# Substitutions in an antibody Fv directed at a Frankia carrier domain

A serine at the start of a helix, flanked by aspartate and leucine, marked the centre of the site on the target, a carrier domain-containing protein from unclassified Frankia. Acidic residues lay to one side and a largely nonpolar helical surface to the other. All structures and outcomes described here were computed rather than measured, and real binding may differ.

Target sequence: MRSVVREIARIELDGIDRTTTFTDLDLDSLTVVEIATAVEERLGSRMPADVLTDLATIGELESAVRRMAGGPDAVTSPAT

Starting Fv: VH: QVQLVQSGAEVKKPGSSVKVSCKASGGTLRNYDISWVRQAPGQGLEWMGGIRRKHDRTNYAQKFQGRVTITADESSAYMELSSLRSEDTAVYYCATLEKSGLPTFMAYWGQGTLVTVSS VL: DIQMTQSPSTLSASVGDRVTITCRASQNIYAFLAWYQQKPGKAPNLLIYKASTLQTGVPSRFSGSGSGTEFTLTISSLQPDDLATYYCQQSLRGHTFGQGTKVEVK

Folding the sequences together gives this model.
């Protein structure tokens, strides 16, 4: 994820808080979609359109990418 | 929730400029992105541009690039349209986006400001 | 630029009718779509965002569906208070509104 953001948005994420919004980074919806699409290609996995549209922060993007990296049906962590 | 109050109606001559203000009542606009939308009589809604408040970064619709300037301070946003023509006669709205980030939607709207451009 | 086309431009319906308004985007906008209601002399009101999420305080007879390029606003049982013009709006790349759909009572 971090390398994709650097390549597409020209932003270094080192030391950036998870609560940082895309607006804080001057990113628009199109740029975030481009980042997500590049991540999808690298992982061979698709982010649901409703998840993509609902992203607002770097932390949310990172969490969504981690779910994709767990595969098509990622093993559910114990939620109890 | 934010309530937006806009400046009053204006009558302008062709070639002049108009500056419309938009103020938050009971709060600040610091955490809101602000968009400006106009509506000519009997016509649809047309986005003109907006300002992202954390960096005061502006984005303008290509149709208005070069004629529109959007600015803001702590509690108010402003839209200035120059080189006015009769087809610029419209109601001008400001609107806030409820959340910074994606996606962005215009949750709270001002009451509108009629600008009439006539000879 | 992303163009938004609404149909129909005008719709006449009776109180109690099911009303459907369609919005088409010129390219994939995922779910970056909102619906607004505007009554004469008033500012628009947000009804639906993210294609299908109802704004707080909006009656449940309103619903939105679709993704990609085709989107639908549905009013399950038209009420007198719903007589208005409806606009779709994309927010993927800047903002673009559809031309509007005026809903009238027979």
């Amino acid at each position: 994820m971090r390398s994709v953001v650097r390549e597409i948005a020209r932003i270094e994420l080192d030391g950036i808080d998870r609560t940082t919004t895309f607006t804080d980074l001057d990113l628009d919806s199109l740029t975030v979609v481009e980042i997500a699409t590049a991540v999808e290609e690298r992982l061979g996995s698709r982010m649901p359109a409703d998840v993509l549209t609902d992203l607002a922060t770097i932390g949310e993007l990172e969490s969504a990418v981690r779910r994709m990296a767990g595969g098509p049906d990622a093993v559910t962590s114990p939620a109890t | 929730q934010v309530q937006l109050v806009q400046s009053g109606a204006e009558v302008k001559k062709p070639g002049s400029s108009v500056k419309v203000s938009c103020k938050a009542s009971g709060g600040t606009l610091r955490n809101y992105d602000i968009s400006w939308v106009r509506q000519a009589p009997g016509q649809g809604l047309e986005w003109m541009g907006g300002i992202r408040r954390k960096h005061d970064r502006t984005n303008y619709a290509q149709k208005f690039q070069g004629r529109v300037t959007i600015t803001a301070d702590e509690s108010s946003a402003y839209m200035e349209l120059s080189s006015l023509r009769s087809e610029d006669t419209a109601v001008y709205y400001c609107a806030t986006l409820e959340k910074s980030g994606l996606p962005t939607f215009m949750a709270y709207w001002g009451q509108g400001t009629l600008v009439t451009v006539s000879s | 630029d992303i163009q938004m086309t609404q149909s129909p431009s005008t719709l006449s319906a009776s109180v109690g009718d099911r009303v459907t308004i369609t919005c088409r985007a010129s390219q994939n906008i995922y779910a970056f779509l909102a619906w607004y209601q505007q009554k004469p002399g008033k500012a628009p009101n947000l009804l639906i965002y993210k294609a299908s999420t109802l704004q707080t305080g909006v009656p449940s007879r309103f619903s939105g569906s679709g993704s990609g390029t085709e989107f639908t606003l549905t009013i399950s049982s038209l009420q007198p208070d719903d007589l208005a013009t409806y606009y779709c709006q994309q927010s993927l790349r800047g903002h673009t509104f559809g031309q509007g759909t005026k809903v009238e009572v027979k």

Binder residues carry H: (heavy chain) or L: (light chain), target residues are unprefixed, and numbering is sequential along each chain. Each mutant was made from, and compared with, the best design so far, termed the template.

## L:Phe32→Asn

L:Phe32, in CDR-L1, rested against Ser29, Val33 and Thr53. Its replacement by asparagine amounted to a large loss for predicted binding. The mutant could not be placed reliably on the target, suggesting that a small amide was no substitute for the ring's nonpolar surface.

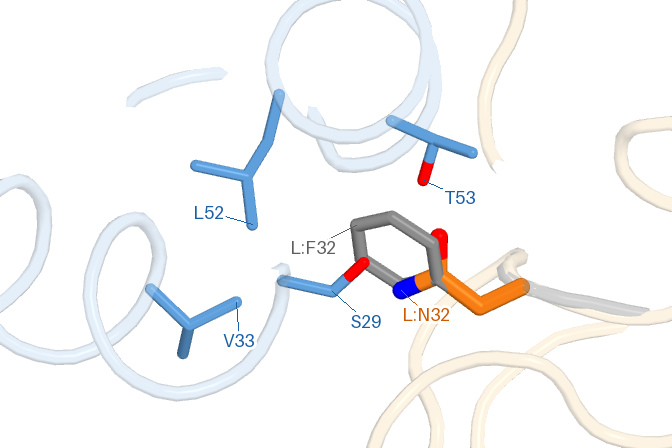
L:Phe32→Asn laid onto the template's pose, with the old side chain gray, the new one orange, and target residues Ser29, Val33, Leu52 and Thr53 blue. Only one of the repeated predictions is pictured each time, with dashes for its possible hydrogen bonds; the description keeps to bonds found in a majority of the models.

## L:Tyr30→Gln

In the same loop, L:Tyr30 lay against Val33 and Leu52. In brief, the prediction for glutamine was far worse. No dependable complex emerged, perhaps because a flexible polar side chain covered these aliphatic residues poorly.

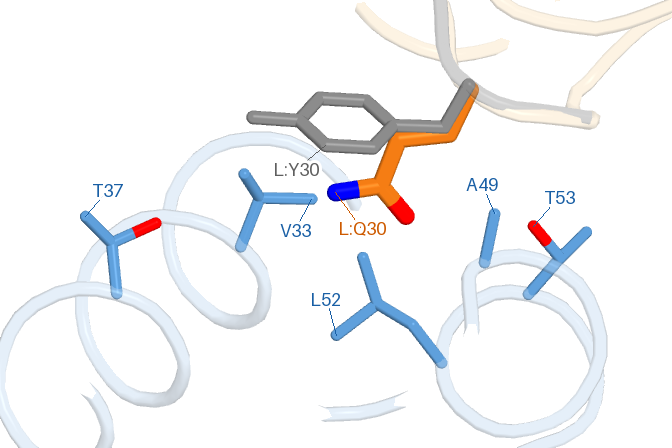
L:Tyr30→Gln laid onto the template's pose near Val33, Ala49 and Leu52.

## H:Ser100→Asp/H:Leu102→Asn/L:Ser91→Leu

In CDR-H3, H:Ser100 made no lasting contact, whereas H:Leu102 touched Phe22, Ser29 and Val32 and shared a backbone hydrogen bond with Leu55. The backbone of L:Ser91, in CDR-L3, hydrogen-bonded to Ser29. According to the prediction, this mutant bound far worse than the template. Its placement was uncertain; burying asparagine may have been costly, but no substitution was isolated.

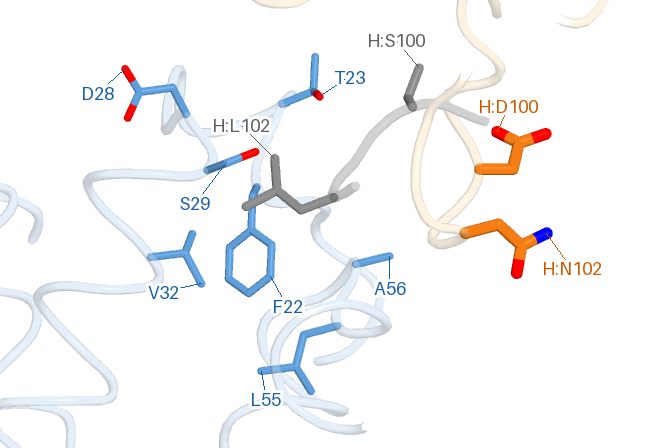
H:Leu102→Asn and H:Ser100→Asp overlaid on the template's pose near Phe22, Ser29, Val32 and Leu55.

## H:His55→Glu/H:Leu102→Trp/L:Tyr30→Leu

H:His55, in CDR-H2, hydrogen-bonded to the Asp24 backbone, while H:Leu102 and L:Tyr30 covered nonpolar surface around Val32 and Val33. Relative to the template, the combination was predicted to be highly detrimental. No binding mode was resolved. Charge repulsion near Asp24 and crowding by tryptophan were plausible but inseparable causes.

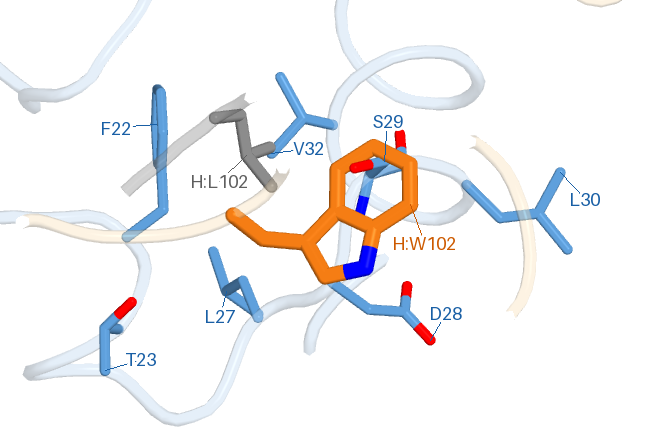
H:Leu102→Trp overlaid on the template's pose near Phe22, Ser29 and Val32.

## H:Arg57→Leu/H:Leu102→Thr/L:Phe32→Pro

H:Arg57, in CDR-H2, formed a salt bridge with Asp26, and H:Leu102 and L:Phe32 both met Ser29. Carrying these substitutions, the Fv was expected to bind far worse than the template. Its orientation was undetermined, possibly reflecting the joint removal of a charge pair and nonpolar packing.

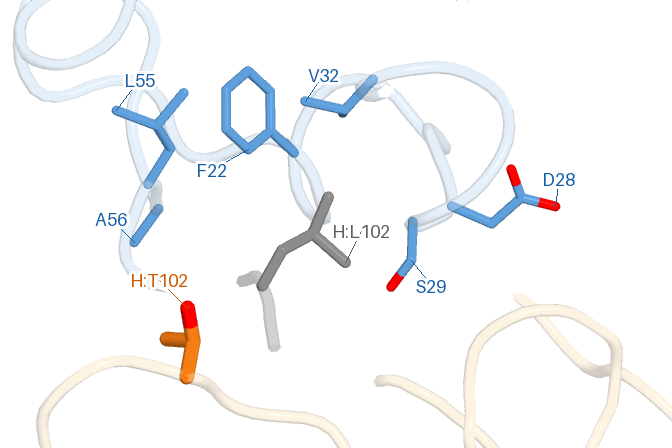
H:Leu102→Thr overlaid on the template's pose near Phe22, Val32 and Leu55.

## H:Pro103→Thr

H:Pro103, in CDR-H3, only grazed Thr53. Against the template, modelled binding with threonine was stronger, and this mutant became the template. H:Thr103 packed against Thr53, the H:Leu102 backbone gained hydrogen bonds to Ser29 and Thr53, and H:Lys99 gained one to Thr23. H:Arg52 and H:His55 lost their bonds to the target backbone, and H:Arg57 its packing against Asp26. Removing proline's constraint may have let CDR-H3 settle closer.

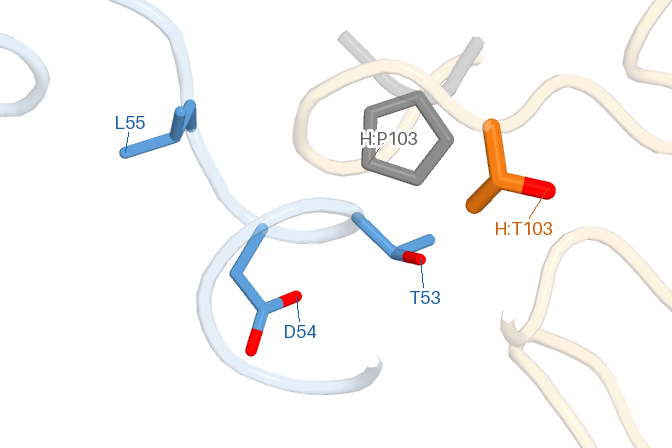
H:Pro103→Thr beside Thr53, Asp54 and Leu55.

## L:Phe32→Ser

L:Phe32 now touched Leu52 as well as Ser29, Val33 and Thr53. Serine represented a large loss for computed binding. As with asparagine, no credible arrangement was found, consistent with a need for the phenyl ring.

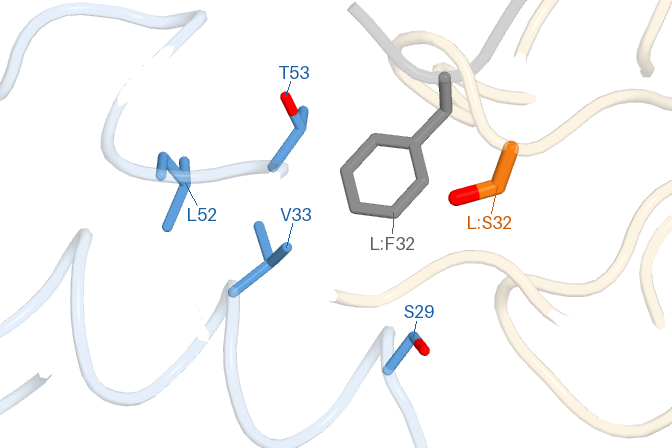
L:Phe32→Ser with Ser29, Val33, Leu52 and Thr53.

## H:Thr103→Lys/L:Phe32→Tyr/L:Arg93→Pro

H:Thr103 contacted Thr53, L:Phe32 spanned the surface from Ser29 to Thr53, and L:Arg93, in CDR-L3, brushed Leu30. The predicted verdict, in short, was far worse. Lysine found no stable partner, tyrosine kept only Ser29 and Thr53, and proline still skimmed Leu30. L:Leu92 gained contact with Ser29, but the hydrogen bonds acquired with H:Thr103 disappeared. Those losses may have mattered, although no single substitution could be blamed.

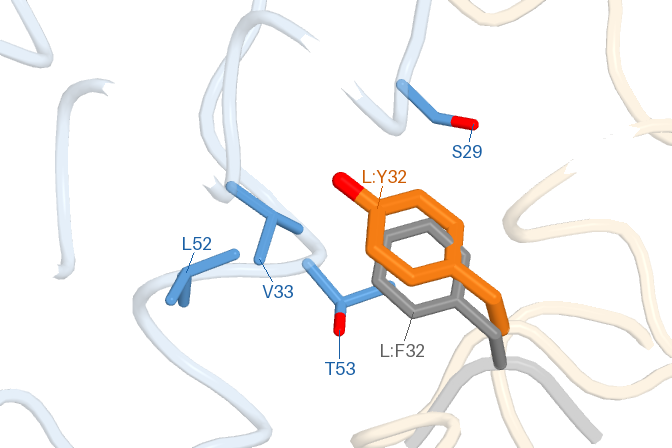
L:Phe32→Tyr with Ser29, Val33, Leu52 and Thr53.

## H:Thr104→Tyr

H:Thr104, in CDR-H3, had no persistent target contact. According to the prediction, the tyrosine mutant bound about as well as the template, which was retained. Tyrosine grazed Ser29 while L:Phe32 lost its contact there, so the added bulk apparently offered little.

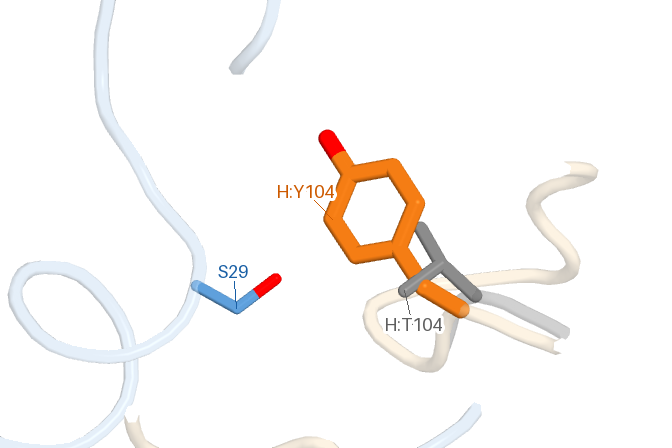
H:Thr104→Tyr near Ser29.

## L:Tyr30→Thr

L:Tyr30 covered Val33, Ala49 and Leu52 in this template. Threonine was predicted to be detrimental to binding. It touched Ala49 and Thr53, while neighbouring L:Ala31 lost its packing and hydrogen bond with Thr53. The shorter side chain probably left Val33 and Leu52 less well covered.

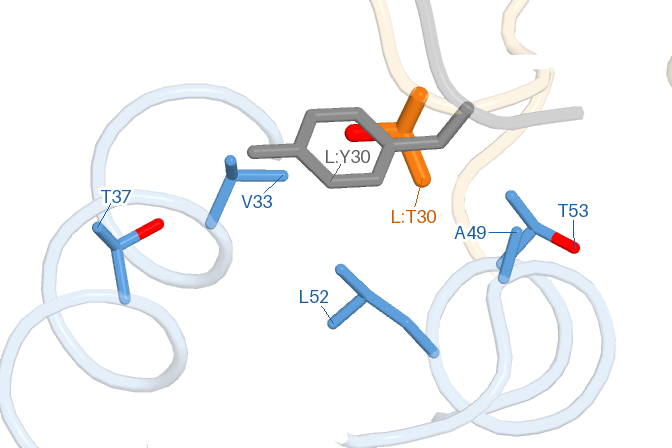
L:Tyr30→Thr with Val33, Ala49, Leu52 and Thr53.

## L:Arg93→Val

L:Arg93 made only glancing contact with Leu30. Carrying valine, the Fv was expected to bind like the template, and the substitution was not kept. Valine did settle against Leu30, suggesting that closer packing here added little.

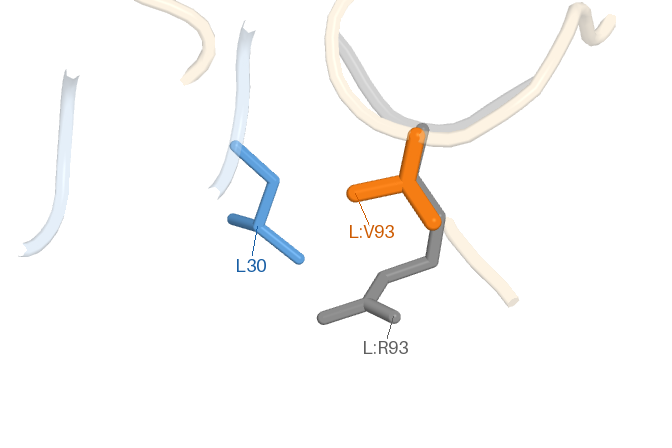
L:Arg93→Val beside Leu30.

## L:Phe32→Trp

L:Phe32 sat against Ser29, Val33, Leu52 and Thr53. Compared with the template, predicted binding with tryptophan was much weaker. The indole kept the same partners, and H:Arg52, H:Arg57 and L:Leu92 gained packing. However, H:Leu102 lost its packing against Ser29, L:Tyr30 lost Ala49, and L:Ala31 lost its hydrogen bond to Thr53. The larger ring may have displaced its neighbours, though these contacts hardly explained so large a decline.

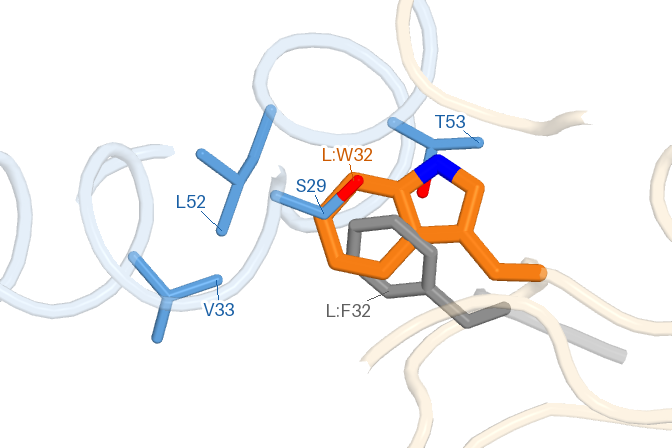
L:Phe32→Trp with Ser29, Val33, Leu52 and Thr53.

## H:His55→Tyr/H:Asp56→Gly/L:Tyr30→Ile

Neither H:His55 nor H:Asp56 engaged the target steadily in this template, while L:Tyr30 touched Val33, Ala49 and Leu52. Together the substitutions were a gain for predicted binding, and all were carried forward. H:Tyr55 hydrogen-bonded to the Asp24 backbone and lay against Asp26, H:Gly56 made no stable contact, and L:Ile30 kept the former tyrosine's partners. The H:Lys99 bond to Thr23 and the L:Ala31 contacts with Thr53 were lost. The new tyrosine, the removal of an acid near an acidic patch, or the aliphatic packing could each have contributed.

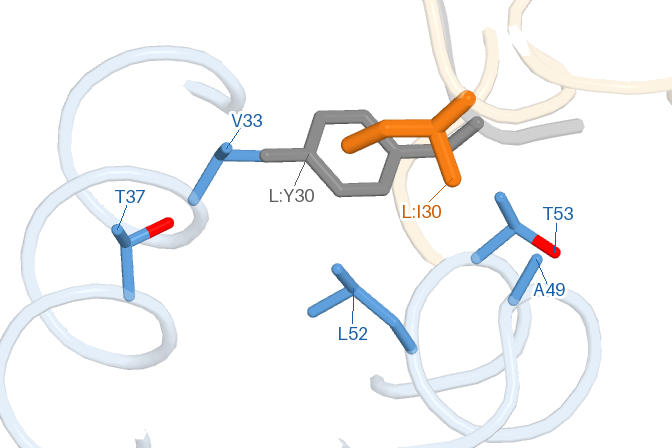
L:Tyr30→Ile with Val33, Ala49 and Leu52.

## H:Thr103→Ile

H:Thr103 rested against Thr53. In a word, the prediction for isoleucine was better, and this mutant became the template. Isoleucine kept that contact while L:Ile30 lost Leu52, so the contacts did not explain the gain. A more hydrophobic β-branched side chain may have suited the Thr53 methyl group.

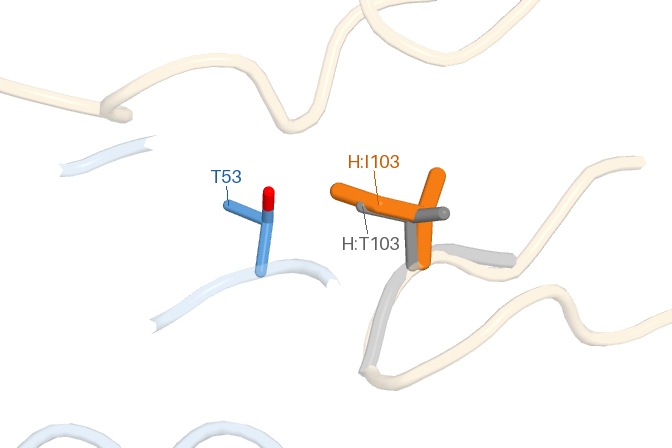
H:Thr103→Ile beside Thr53.

## L:Leu92→Phe

L:Leu92, in CDR-L3, bridged Leu30 and Val33. According to the prediction, the phenylalanine mutant bound worse than the template. The ring retained only Val33, while L:Phe32 lost Val33 and L:Arg93 lost Leu30, suggesting that its bulk disturbed adjacent packing.

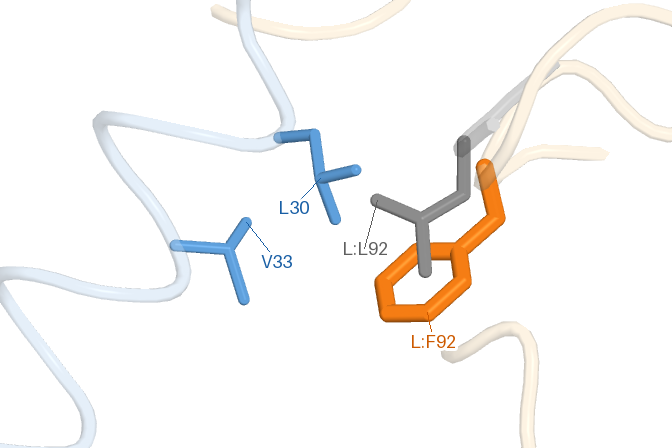
L:Leu92→Phe with Leu30 and Val33.

## L:Ser91→Asp

L:Ser91 no longer held a steady target contact. Relative to the template, aspartate was predicted to be neutral for binding, and it was not kept. It also found no partner, and H:Lys54 lost Thr23 while H:Tyr55 lost Asp24 and Asp26. The unchanged outcome hinted that those contacts were dispensable.

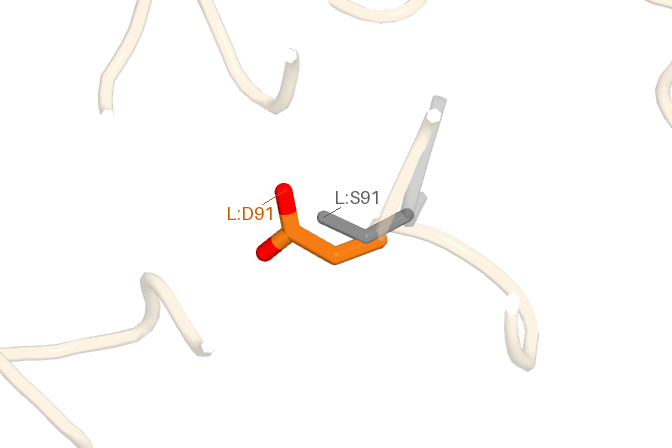
L:Ser91→Asp, with no target residue close enough to be drawn.

## The resulting design and the preferences of the site

The best design carried H:His55→Tyr/H:Asp56→Gly/H:Pro103→Ile/L:Tyr30→Ile. It was predicted to bind far better than the starting Fv, through a confidently modelled interface.

Final Fv: VH: QVQLVQSGAEVKKPGSSVKVSCKASGGTLRNYDISWVRQAPGQGLEWMGGIRRKYGRTNYAQKFQGRVTITADESSAYMELSSLRSEDTAVYYCATLEKSGLITFMAYWGQGTLVTVSS VL: DIQMTQSPSTLSASVGDRVTITCRASQNIIAFLAWYQQKPGKAPNLLIYKASTLQTGVPSRFSGSGSGTEFTLTISSLQPDDLATYYCQQSLRGHTFGQGTKVEVK

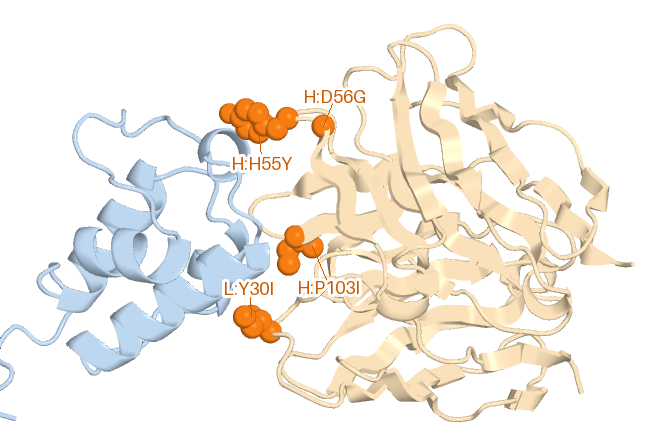
The whole final complex, with the target pale blue, the binder pale orange and the side chains that differ from the start as orange spheres.

The predictions favored a closely fitted nonpolar core around Ser29, Val33 and Thr53. L:Phe32 tolerated neither small polar replacements nor tryptophan, and L:Leu92 fared better than a ring. H:Leu102 combined packing against Phe22, Val32 and Leu52 with backbone hydrogen bonds to Ser29, Thr53 and Leu55; every mutant replacing it fared far worse, although each carried other substitutions. At H:103, isoleucine was preferred to threonine, and threonine to proline. L:30 appeared to need substantial nonpolar surface, as in tyrosine or isoleucine.

Around this core, the favored design met the target's acids with basic side chains: H:Arg52 and H:Arg57 at Asp26, H:Lys54 at Asp24 and L:Lys50 at Asp54. H:Tyr55 and H:Gly56 were supported only in combination with L:Ile30, and single substitutions at H:104, L:91 and L:93 changed little. Overall, the predictions favored keeping this basic rim and a hydrophobic H:103, while avoiding smaller polar residues at L:30 and L:32 and extra bulk at L:32 and L:92.